A binder for this site on an Actinomycetes MmcQ/YjbR family DNA-binding protein faces a problem of desolvation. The site's strands and loops mix lysines and arginines with acidic and aromatic side chains, and any charge that gives up its water needs a partner in return.

The target sequence is: MDEQQLQQVAHDTATALPGVTFEHRTNPNWETYKVAGKVFLLMTDLPGHAVVTVKADPRDAVALREQYEEISAGYHTDKRHWVSAAAGPGIDDTLIRGLVTDSYGLVVDKLPKTARPTTTPSDTGRTS

The starting binder is a 112-residue nanobody: EVQLVESGGGLVQAGGSLRLSCVASGIDLYDSFIAWYRQPPGNERDWVATIGEDDMFVADSVKGRFTVSRDNAKNTLYLQMNSLEPEDTATYYCWDIDNDIWGQGTLVTVSS

Predicted starting complex, target first:
Amino acid sequence: MDEQQLQQVAHDTATALPGVTFEHRTNPNWETYKVAGKVFLLMTDLPGHAVVTVKADPRDAVALREQYEEISAGYHTDKRHWVSAAAGPGIDDTLIRGLVTDSYGLVVDKLPKTARPTTTPSDTGRTS
Amino acid sequence: EVQLVESGGGLVQAGGSLRLSCVASGIDLYDSFIAWYRQPPGNERDWVATIGEDDMFVADSVKGRFTVSRDNAKNTLYLQMNSLEPEDTATYYCWDIDNDIWGQGTLVTVSS
């Protein structure tokens, strides 16, 4: 997977999820993706190459860094709860879609039920 | 409502030290990860340091001179700046990554 594919797959996956907003920040130069005001995906090329940074459960974060050379501790983020993926032959579209989707789910699961995206309330089916 | 308030900036001579504070409200620092950035005059904001639960990570340009710590009881993040140089002149910001919230900044001026 090359750098353009990495960022495009991450962007397309994130923007297809319910309630996602994003903005290009010029200072620092980052793409920031949020659900209910909470960040779940960051993209930048500040380290001289494209990185996609997502939240992960700490155990999954350790396992990902051990399994993939392209995956490291989160770039300029908390190293326990964030991982960064770079371009390379060991990663593919399915992995990146999974990383982005799982990060979104971690953030949504910590939201109050009233703050969750509208497609989420159907799984509760009840008034709060 | 999440708020971050930086303080401790000022004028200092080269070789001096300053300690900056970032007081958080509306969040628990244990559950949020705060980074220090700085904006030199006429430049973009640059990353300085990030503190995690058990670790600290600093930019190469400040390694060995700056340290980050926190006091969870006061919900406050600190940046200890030693051996200051004129190139360290900037407005210093803290950033709550999870909430995408910045403080107002505190100005540090290092005179030669």
């Amino acid at each position: 997977m090359d750098e353009q594919q990495l960022q495009q797959v991450a962007h397309d996956t994130a923007t297809a999820l319910p309630g996602v907003t994003f903005e290009h920040r010029t200072n620092p130069n980052w793409e920031t993706y949020k659900v209910a005001g909470k960040v779940f995906l960051l993209m930048t090329d500040l380290p001289g190459h494209a990185v996609v940074t997502v939240k992960a459960d700490p155990r999954d974060a350790v396992a990902l860094r051990e399994q993939y050379e392209e995956i490291s501790a989160g770039y300029h983020t908390d190293k326990r709860h964030w991982v960064s993926a770079a371009a390379g032959p060991g990663i593919d579209d399915t992995l990146i879609r999974g990383l982005v989707t799982d990060s979104y789910g971690l953030v949504v699961d910590k939201l109050p039920k009233t703050a969750r995206p509208t497609t989420t309330p159907s799984d509760t089916g009840r008034t709060s | 409502e999440v708020q971050l308030v930086e303080s401790g900036g000022g004028l200092v001579q080269a070789g001096g030290s300053l300690r900056l504070s970032c007081v958080a409200s509306g969040i628990d620092l244990y559950d949020s990860f705060i980074a220090w950035y700085r904006q030199p005059p006429g430049n973009e904001r640059d990353w300085v340091a990030t503190i995690g639960e058990d670790d600290m990570f600093v930019a190469d340009s400040v390694k060995g001179r700056f340290t980050v710590s926190r006091d969870n009881a006061k919900n406050t993040l600190y940046l200890q700046m030693n051996s200051l140089e004129p190139e360290d002149t900037a407005t210093y910001y803290c950033w709550d990554i999870d909430n995408d919230i910045w403080g107002q900044g505190t100005l540090v001026t290092v005179s030669s």

Numbering runs sequentially along each chain and follows no antibody scheme. Every structure and change in binding here is predicted, not measured. Each trial alters the working design, the best so far, and swaps always name binder residues.

Trial 1. As a result of p.Thr50Leu/p.Gly52Leu/p.Asp55Ala, predicted affinity decreases sharply. In the working design's CDR2, Thr50 hydrogen-bonds to the backbone of target His76, while Gly52 and Asp55 lie near target Asp78. The variant has no reliable pose, but a lost hydroxyl and added bulk may outweigh any relief from charge repulsion.

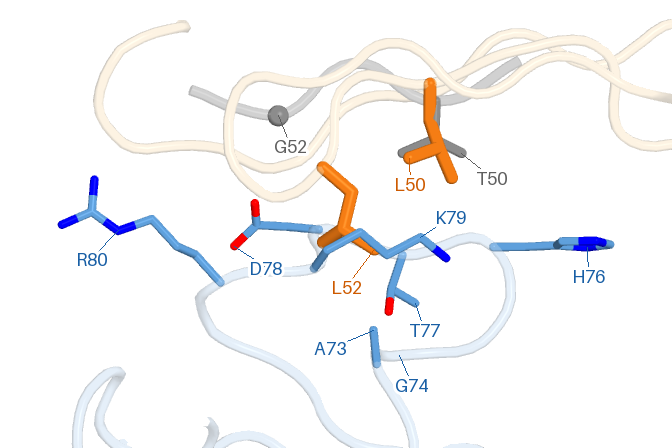
Swaps p.Thr50Leu/p.Gly52Leu are overlaid on the earlier pose, with old side chains gray, new ones orange and target residues, including His76 and Asp78, blue. In every panel, a dashed line is a polar contact in that particular model; the text follows the consensus of the predictions, so the two can differ.

Trial 2. Computed against the working design, p.Phe33Leu/p.Asp55Lys/p.Ile97Leu is negative for binding. Binder position 33, in CDR1, trades target His81 for Thr77, and Leu97, in CDR3, adds target Leu42 and Trp82. Binder Lys55 removes a repulsion with target Asp78 but finds no lasting partner. These contacts leave the loss unexplained.

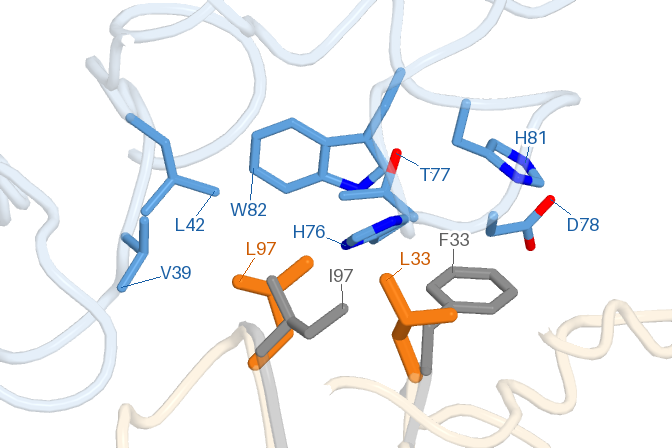
Swaps p.Phe33Leu/p.Ile97Leu appear with target Leu42, Thr77 and His81.

Trial 3. The binder bearing p.Asp98Asn/p.Asn99Met is predicted to engage the target far less tightly than the working design does. In CDR3, Asp98 forms a salt bridge with target Lys55, and Asn99 hydrogen-bonds to target Lys38. The swaps remove both the charge and the polar group behind these links, which may be why no dependable pose emerges.

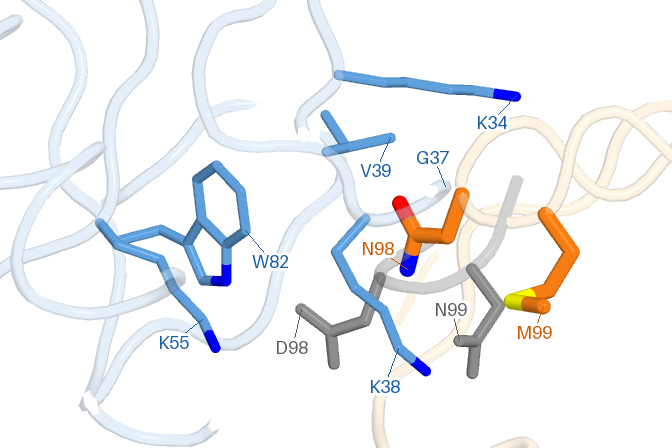
Swaps p.Asp98Asn/p.Asn99Met appear with target Lys38, Val39 and Lys55.

Trial 4. Should the binder carry p.Asp55Trp/p.Asn99Gln, its affinity is expected to fall steeply. A bulky ring replaces the acid near target Asp78, and the amide bonded to target Lys38 grows by one carbon. Either could spoil the fit, but the modelled complex is too uncertain to say which.

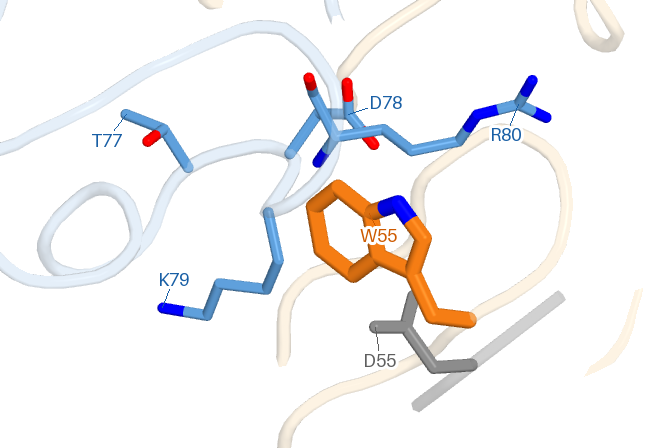
Swap p.Asp55Trp is overlaid on the earlier pose near target Asp78 and Lys79.

Trial 5. In predicted binding, the p.Phe33Leu/p.Ile97Leu/p.Asp98Ala variant is severely impaired. It cannot be placed reliably, although the same two leucines allow a pose in trial 2. Suspicion therefore falls on binder Ala98, which cannot bridge to target Lys55, though the two variants also differ at position 55.

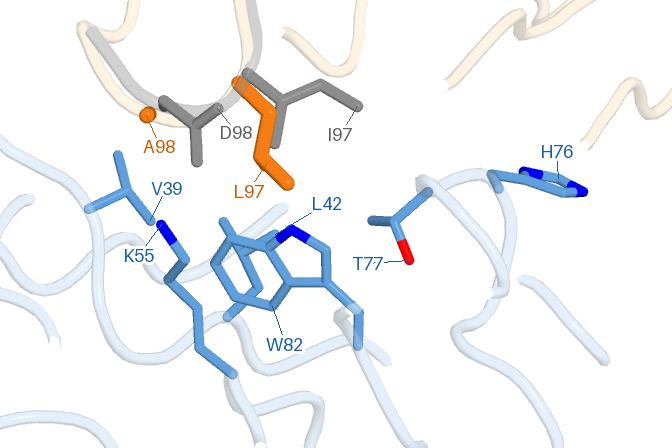
Swaps p.Ile97Leu/p.Asp98Ala are overlaid on the earlier pose near target Lys55 and Thr77.

Trial 6. As a result of p.Ile97Arg/p.Asp98Trp/p.Asn99Tyr, computed affinity decreases greatly. A positive charge replaces the hydrocarbon resting on target Thr77, and rings replace the polar partners of target Lys55 and Lys38. No trustworthy pose results, perhaps because a larger, more positive CDR3 suits this basic surface poorly.

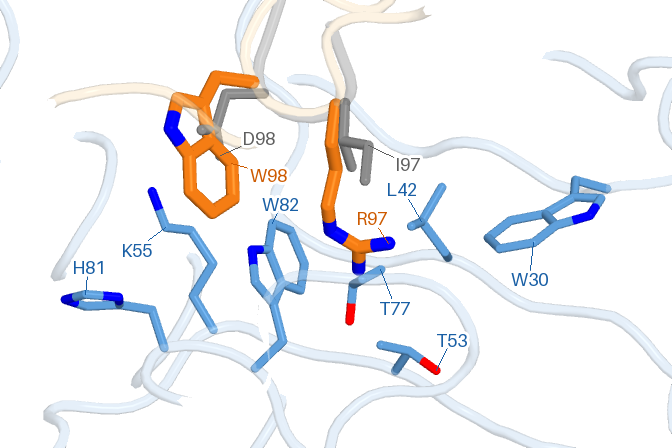
Swaps p.Ile97Arg/p.Asp98Trp are overlaid on the earlier pose near target Lys55, Thr77 and Trp82.

Trial 7. Computed against the working design, p.Phe33Ile/p.Glu53Asp is positive for binding. Binder Ile33 stays against target Asp78 but lets go of target His81. In CDR2, the shorter Asp53 keeps the salt bridge to target Arg80 and now packs and hydrogen-bonds with that histidine, despite nearing target Asp78. The swaps may cooperate, one making room for the other, and both are carried forward.

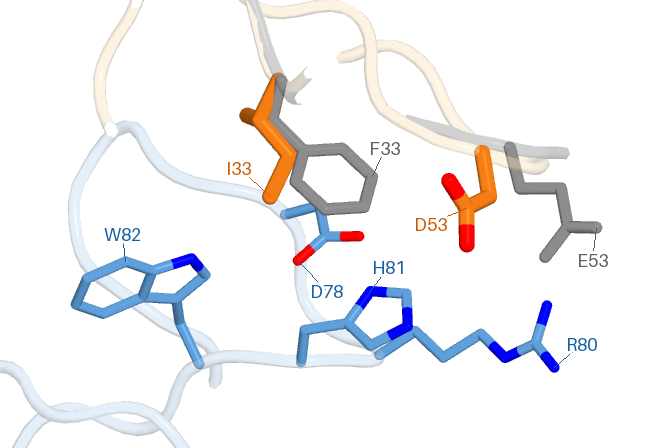
Swaps p.Phe33Ile/p.Glu53Asp appear with target Asp78, Arg80 and His81.

Trial 8. The binder bearing p.Ile33Thr is predicted to engage the target more tightly than the working design does. Binder Thr33 keeps target Asp78 and adds Thr77, while binder Trp95 regains contact with target Trp30. Threonine retains isoleucine's branching but is smaller and carries a hydroxyl, which plausibly suits this polar target loop. The swap is kept.

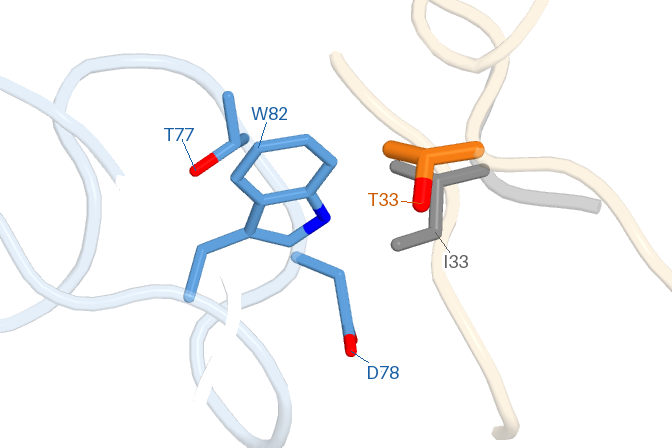
Swap p.Ile33Thr appears with target Thr77, Asp78 and Trp82.

Trial 9. Should the binder carry p.Thr33Leu/p.Phe57Glu/p.Ile97Leu, its affinity is expected to fall. The leucines add contacts with target Trp82 and Leu42, but binder Trp95 leaves target Trp30. In CDR2, Phe57 lies against target Lys79, whereas Glu57 only grazes target His76 and forms no salt bridge. The lost packing may outweigh the gains.

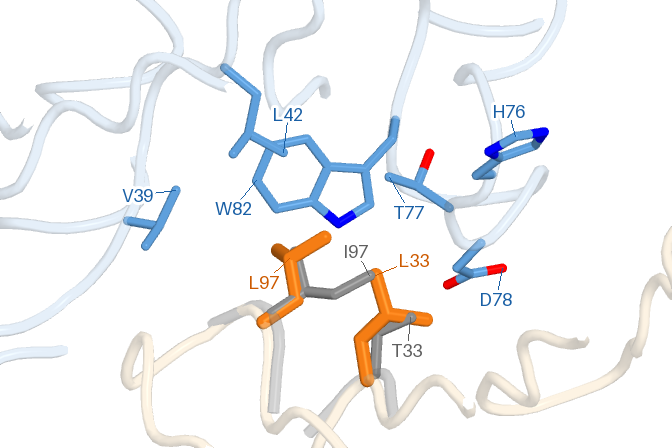
Swaps p.Thr33Leu/p.Ile97Leu appear with target Leu42, Thr77 and Trp82.

Trial 10. In modelled binding, the p.Trp95Ile/p.Asp98Tyr variant is impaired. In CDR3, Ile95 no longer reaches target Trp30. Binder Tyr98 preserves the backbone hydrogen bond to target Val39 and rests against target Lys38, Lys55 and Val107, but gives up the salt bridge. Its broader contact apparently cannot repay the combined losses.

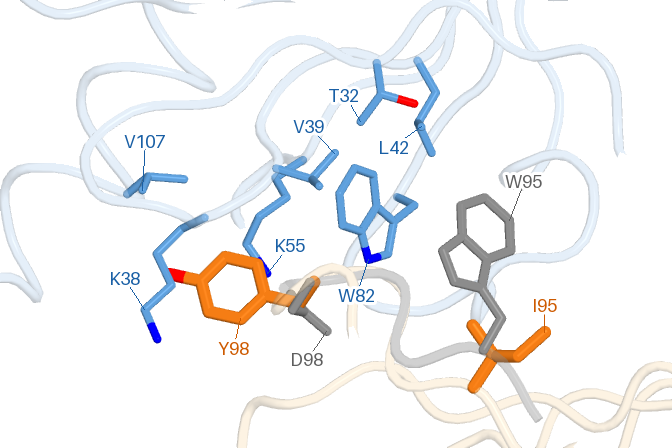
Swaps p.Trp95Ile/p.Asp98Tyr appear with target Lys38, Val39 and Lys55.

Trial 11. As a result of p.Thr50Lys/p.Phe57Ser/p.Asn99Ser, predicted affinity decreases. Binder position 50 shifts its hydrogen bond from the backbone of target His76 to that of Thr77. The serines give up the packing on target Lys79 and the hydrogen bond to target Lys38. They seem too short, even with binder Asp55 moving in on target Lys79.

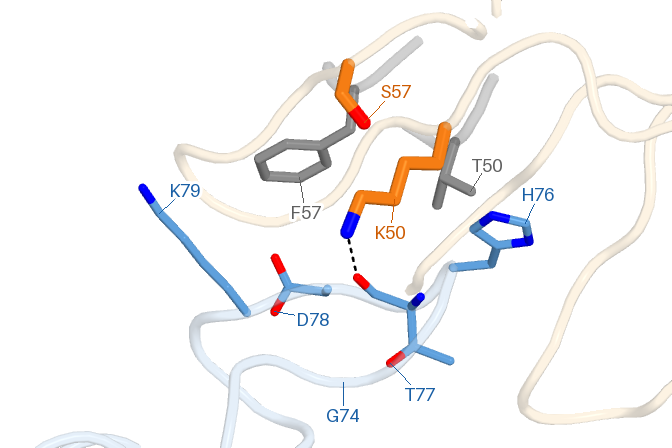
Swaps p.Thr50Lys/p.Phe57Ser appear with target His76, Thr77 and Lys79.

Trial 12. Computed against the working design, p.Trp95Val/p.Asn99Leu/p.Asp100Gln is strongly negative for binding. In CDR3, Asp100 forms salt bridges with target Arg25 and Lys34, which neutral glutamine cannot reproduce. The ring on target Trp30 and the amide on target Lys38 also go, and without a credible pose the blame cannot be divided.

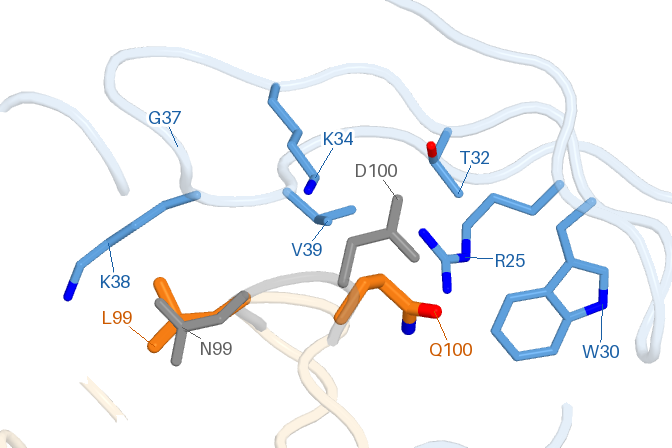
Swaps p.Asn99Leu/p.Asp100Gln appear with target Arg25, Lys34 and Lys38.

Trial 13. The binder bearing p.Ile97Ser/p.Asn99Leu is predicted to engage the target much less tightly than the working design does. Binder Ser97 loses isoleucine's packing against target Thr77 and Trp82, while binder Leu99 merely brushes target Lys38, with no hydrogen bond. Both flank an acid that is retained, suggesting that CDR3 needs close packing as well as charge.

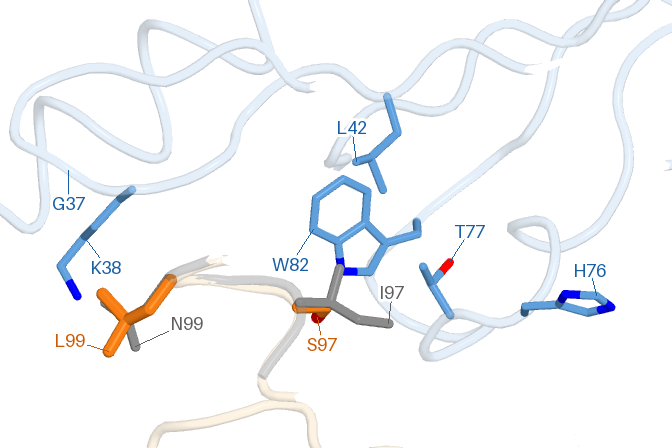
Swaps p.Ile97Ser/p.Asn99Leu appear with target Lys38, Thr77 and Trp82.

Trial 14. Should the binder carry p.Gly52Arg/p.Asp100Trp, its affinity is expected to plunge. Arginine adds a long side chain where glycine skims target Asp78, and tryptophan removes the charge paired with target Arg25 and Lys34. The pose is unresolved, so crowding and lost salt bridges both remain possible causes.

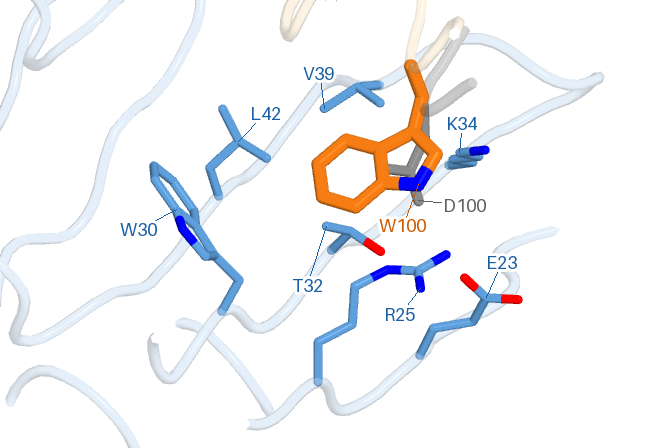
Swap p.Asp100Trp appears with target Arg25, Trp30 and Lys34.

Trial 15. In predicted binding, the p.Thr33Ile/p.Asp53Ser/p.Asp100Glu variant is badly impaired. It reverses the gain of trial 8, removes the acid facing target Arg80 and lengthens the one facing target Arg25 and Lys34. No firm pose is found, and glutamate's own effect cannot be separated from the others.

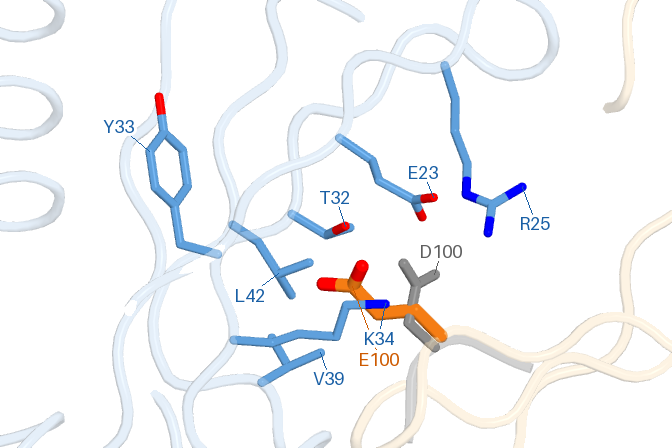
Swap p.Asp100Glu is overlaid on the earlier pose near target Arg25 and Lys34.

Trial 16. As a result of p.Asp100Trp alone, computed affinity decreases sharply. The ring lies against target Arg25, Trp30, Thr32 and Leu42, but the salt bridges and the hydrogen bond to target Thr32 vanish. The binder shifts, loosening its framework's hold on target Asn27 and Pro28. Hydrophobic bulk appears to be no substitute for this carboxylate.

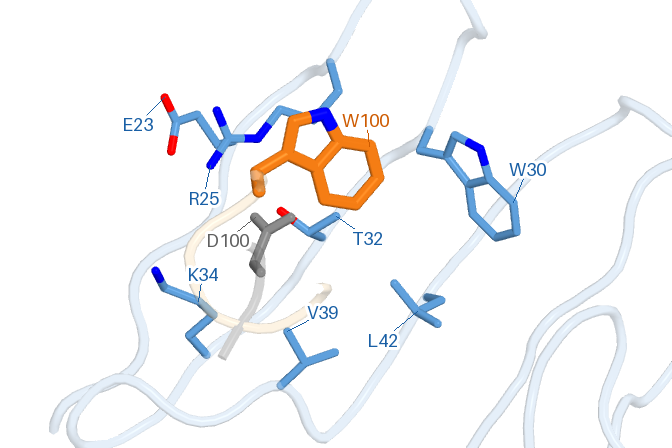
Swap p.Asp100Trp appears with target Arg25, Trp30, Thr32 and Leu42.

Trial 17. Computed against the working design, p.Asn99Trp is roughly flat for binding. Tryptophan forfeits the hydrogen bond to target Lys38 but spreads over target Gly37 and Lys38. A ring can lie along a lysine's hydrocarbon stem, so packing may balance the lost bond. The working design stays as it is.

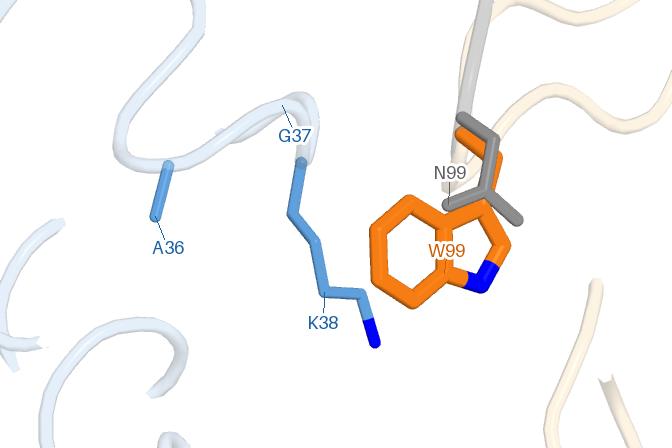
Swap p.Asn99Trp appears with target Ala36, Gly37 and Lys38.

Trial 18. The binder bearing p.Asp54Gly/p.Phe57Met/p.Asn99Trp is predicted to engage the target more tightly than the working design does. Binder Trp99 again covers target Gly37 and Lys38; since it is neutral alone, the gain seems to need the CDR2 changes. Binder position 54 has no stable contact before or after, and Met57 leaves target Lys79, whose backbone now bonds to binder Asp55. That bond also appears in trial 17, so the contacts explain little, though glycine may relax the loop. All three swaps are carried forward.

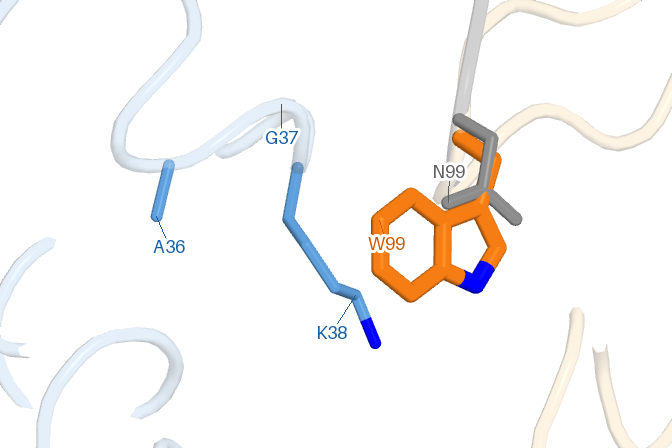
Swap p.Asn99Trp is shown beside target Gly37 and Lys38.

Trial 19. Should the binder carry p.Ile34Leu/p.Asp55Gly/p.Met57Asp, its affinity is expected to rise. Binder Asp57 turns a glancing contact into packing and a salt bridge with target Lys79. Binder Gly55 gives up hydrogen bonds to the target backbone but ends a repulsion with target Asp78, which gains backbone hydrogen bonds from binder Asp53 and Gly54. Position 34, in CDR1, stays out of contact. Better charge matching is a plausible cause, though no swap is isolated, and all three are kept.

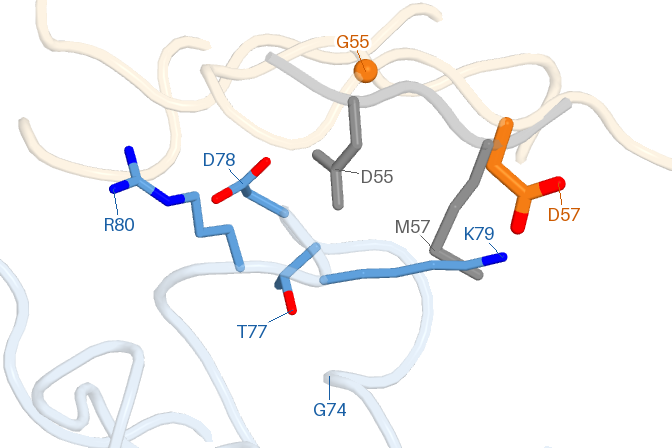
Swaps p.Asp55Gly/p.Met57Asp appear with target Asp78, Lys79 and Arg80.

The best design overall carries p.Phe33Thr/p.Ile34Leu/p.Glu53Asp/p.Asp54Gly/p.Asp55Gly/p.Phe57Asp/p.Asn99Trp. It is predicted to bind far better than the starting nanobody, with a confidently modelled interface.

Its sequence is: EVQLVESGGGLVQAGGSLRLSCVASGIDLYDSTLAWYRQPPGNERDWVATIGDGGMDVADSVKGRFTVSRDNAKNTLYLQMNSLEPEDTATYYCWDIDWDIWGQGTLVTVSS

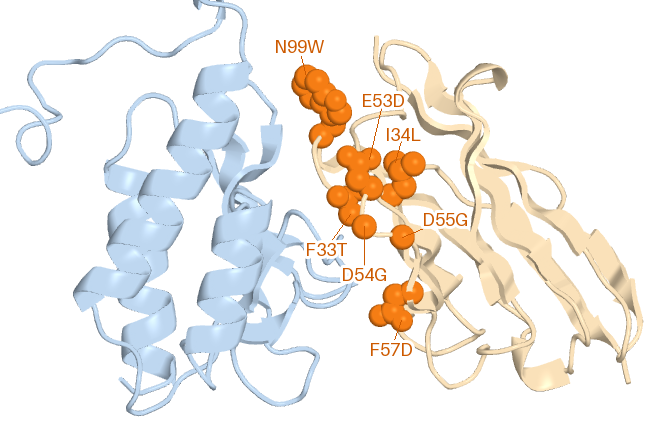
The whole complex shows the target in pale blue, the binder in pale orange and side chains that differ from the start as orange spheres.

The predictions favor a binder that places acids against the target's bases: Asp100 at target Arg25 and Lys34, Asp98 at target Lys55 and Asp57 at target Lys79. The evidence is most direct for binder Asp100. Geometry seems to matter too, since Glu57, in a different background, misses the lysine that Asp57 reaches.

Around those charges, the models favor hydrophobic packing, with binder Trp95 on target Trp30 and binder Ile97 on target Leu42 and Thr77. Binder position 99 accepts either asparagine or tryptophan. Framework residues Tyr37, Arg45 and Trp102 gather around target Pro28, and framework Trp47 meets target His76, although none is varied. Along the target loop from His76 to His81, the predictions prefer small residues: the binder's polar Thr33, Thr50 and Asp53, with glycines at 52, 54 and 55.

They argue against neutralizing the CDR3 acids, shrinking its hydrophobic side chains or crowding CDR2 near target Asp78, though most of these warnings rest on combined swaps. At this site, extra contact area is not predicted to make up for a lost, well-placed charge.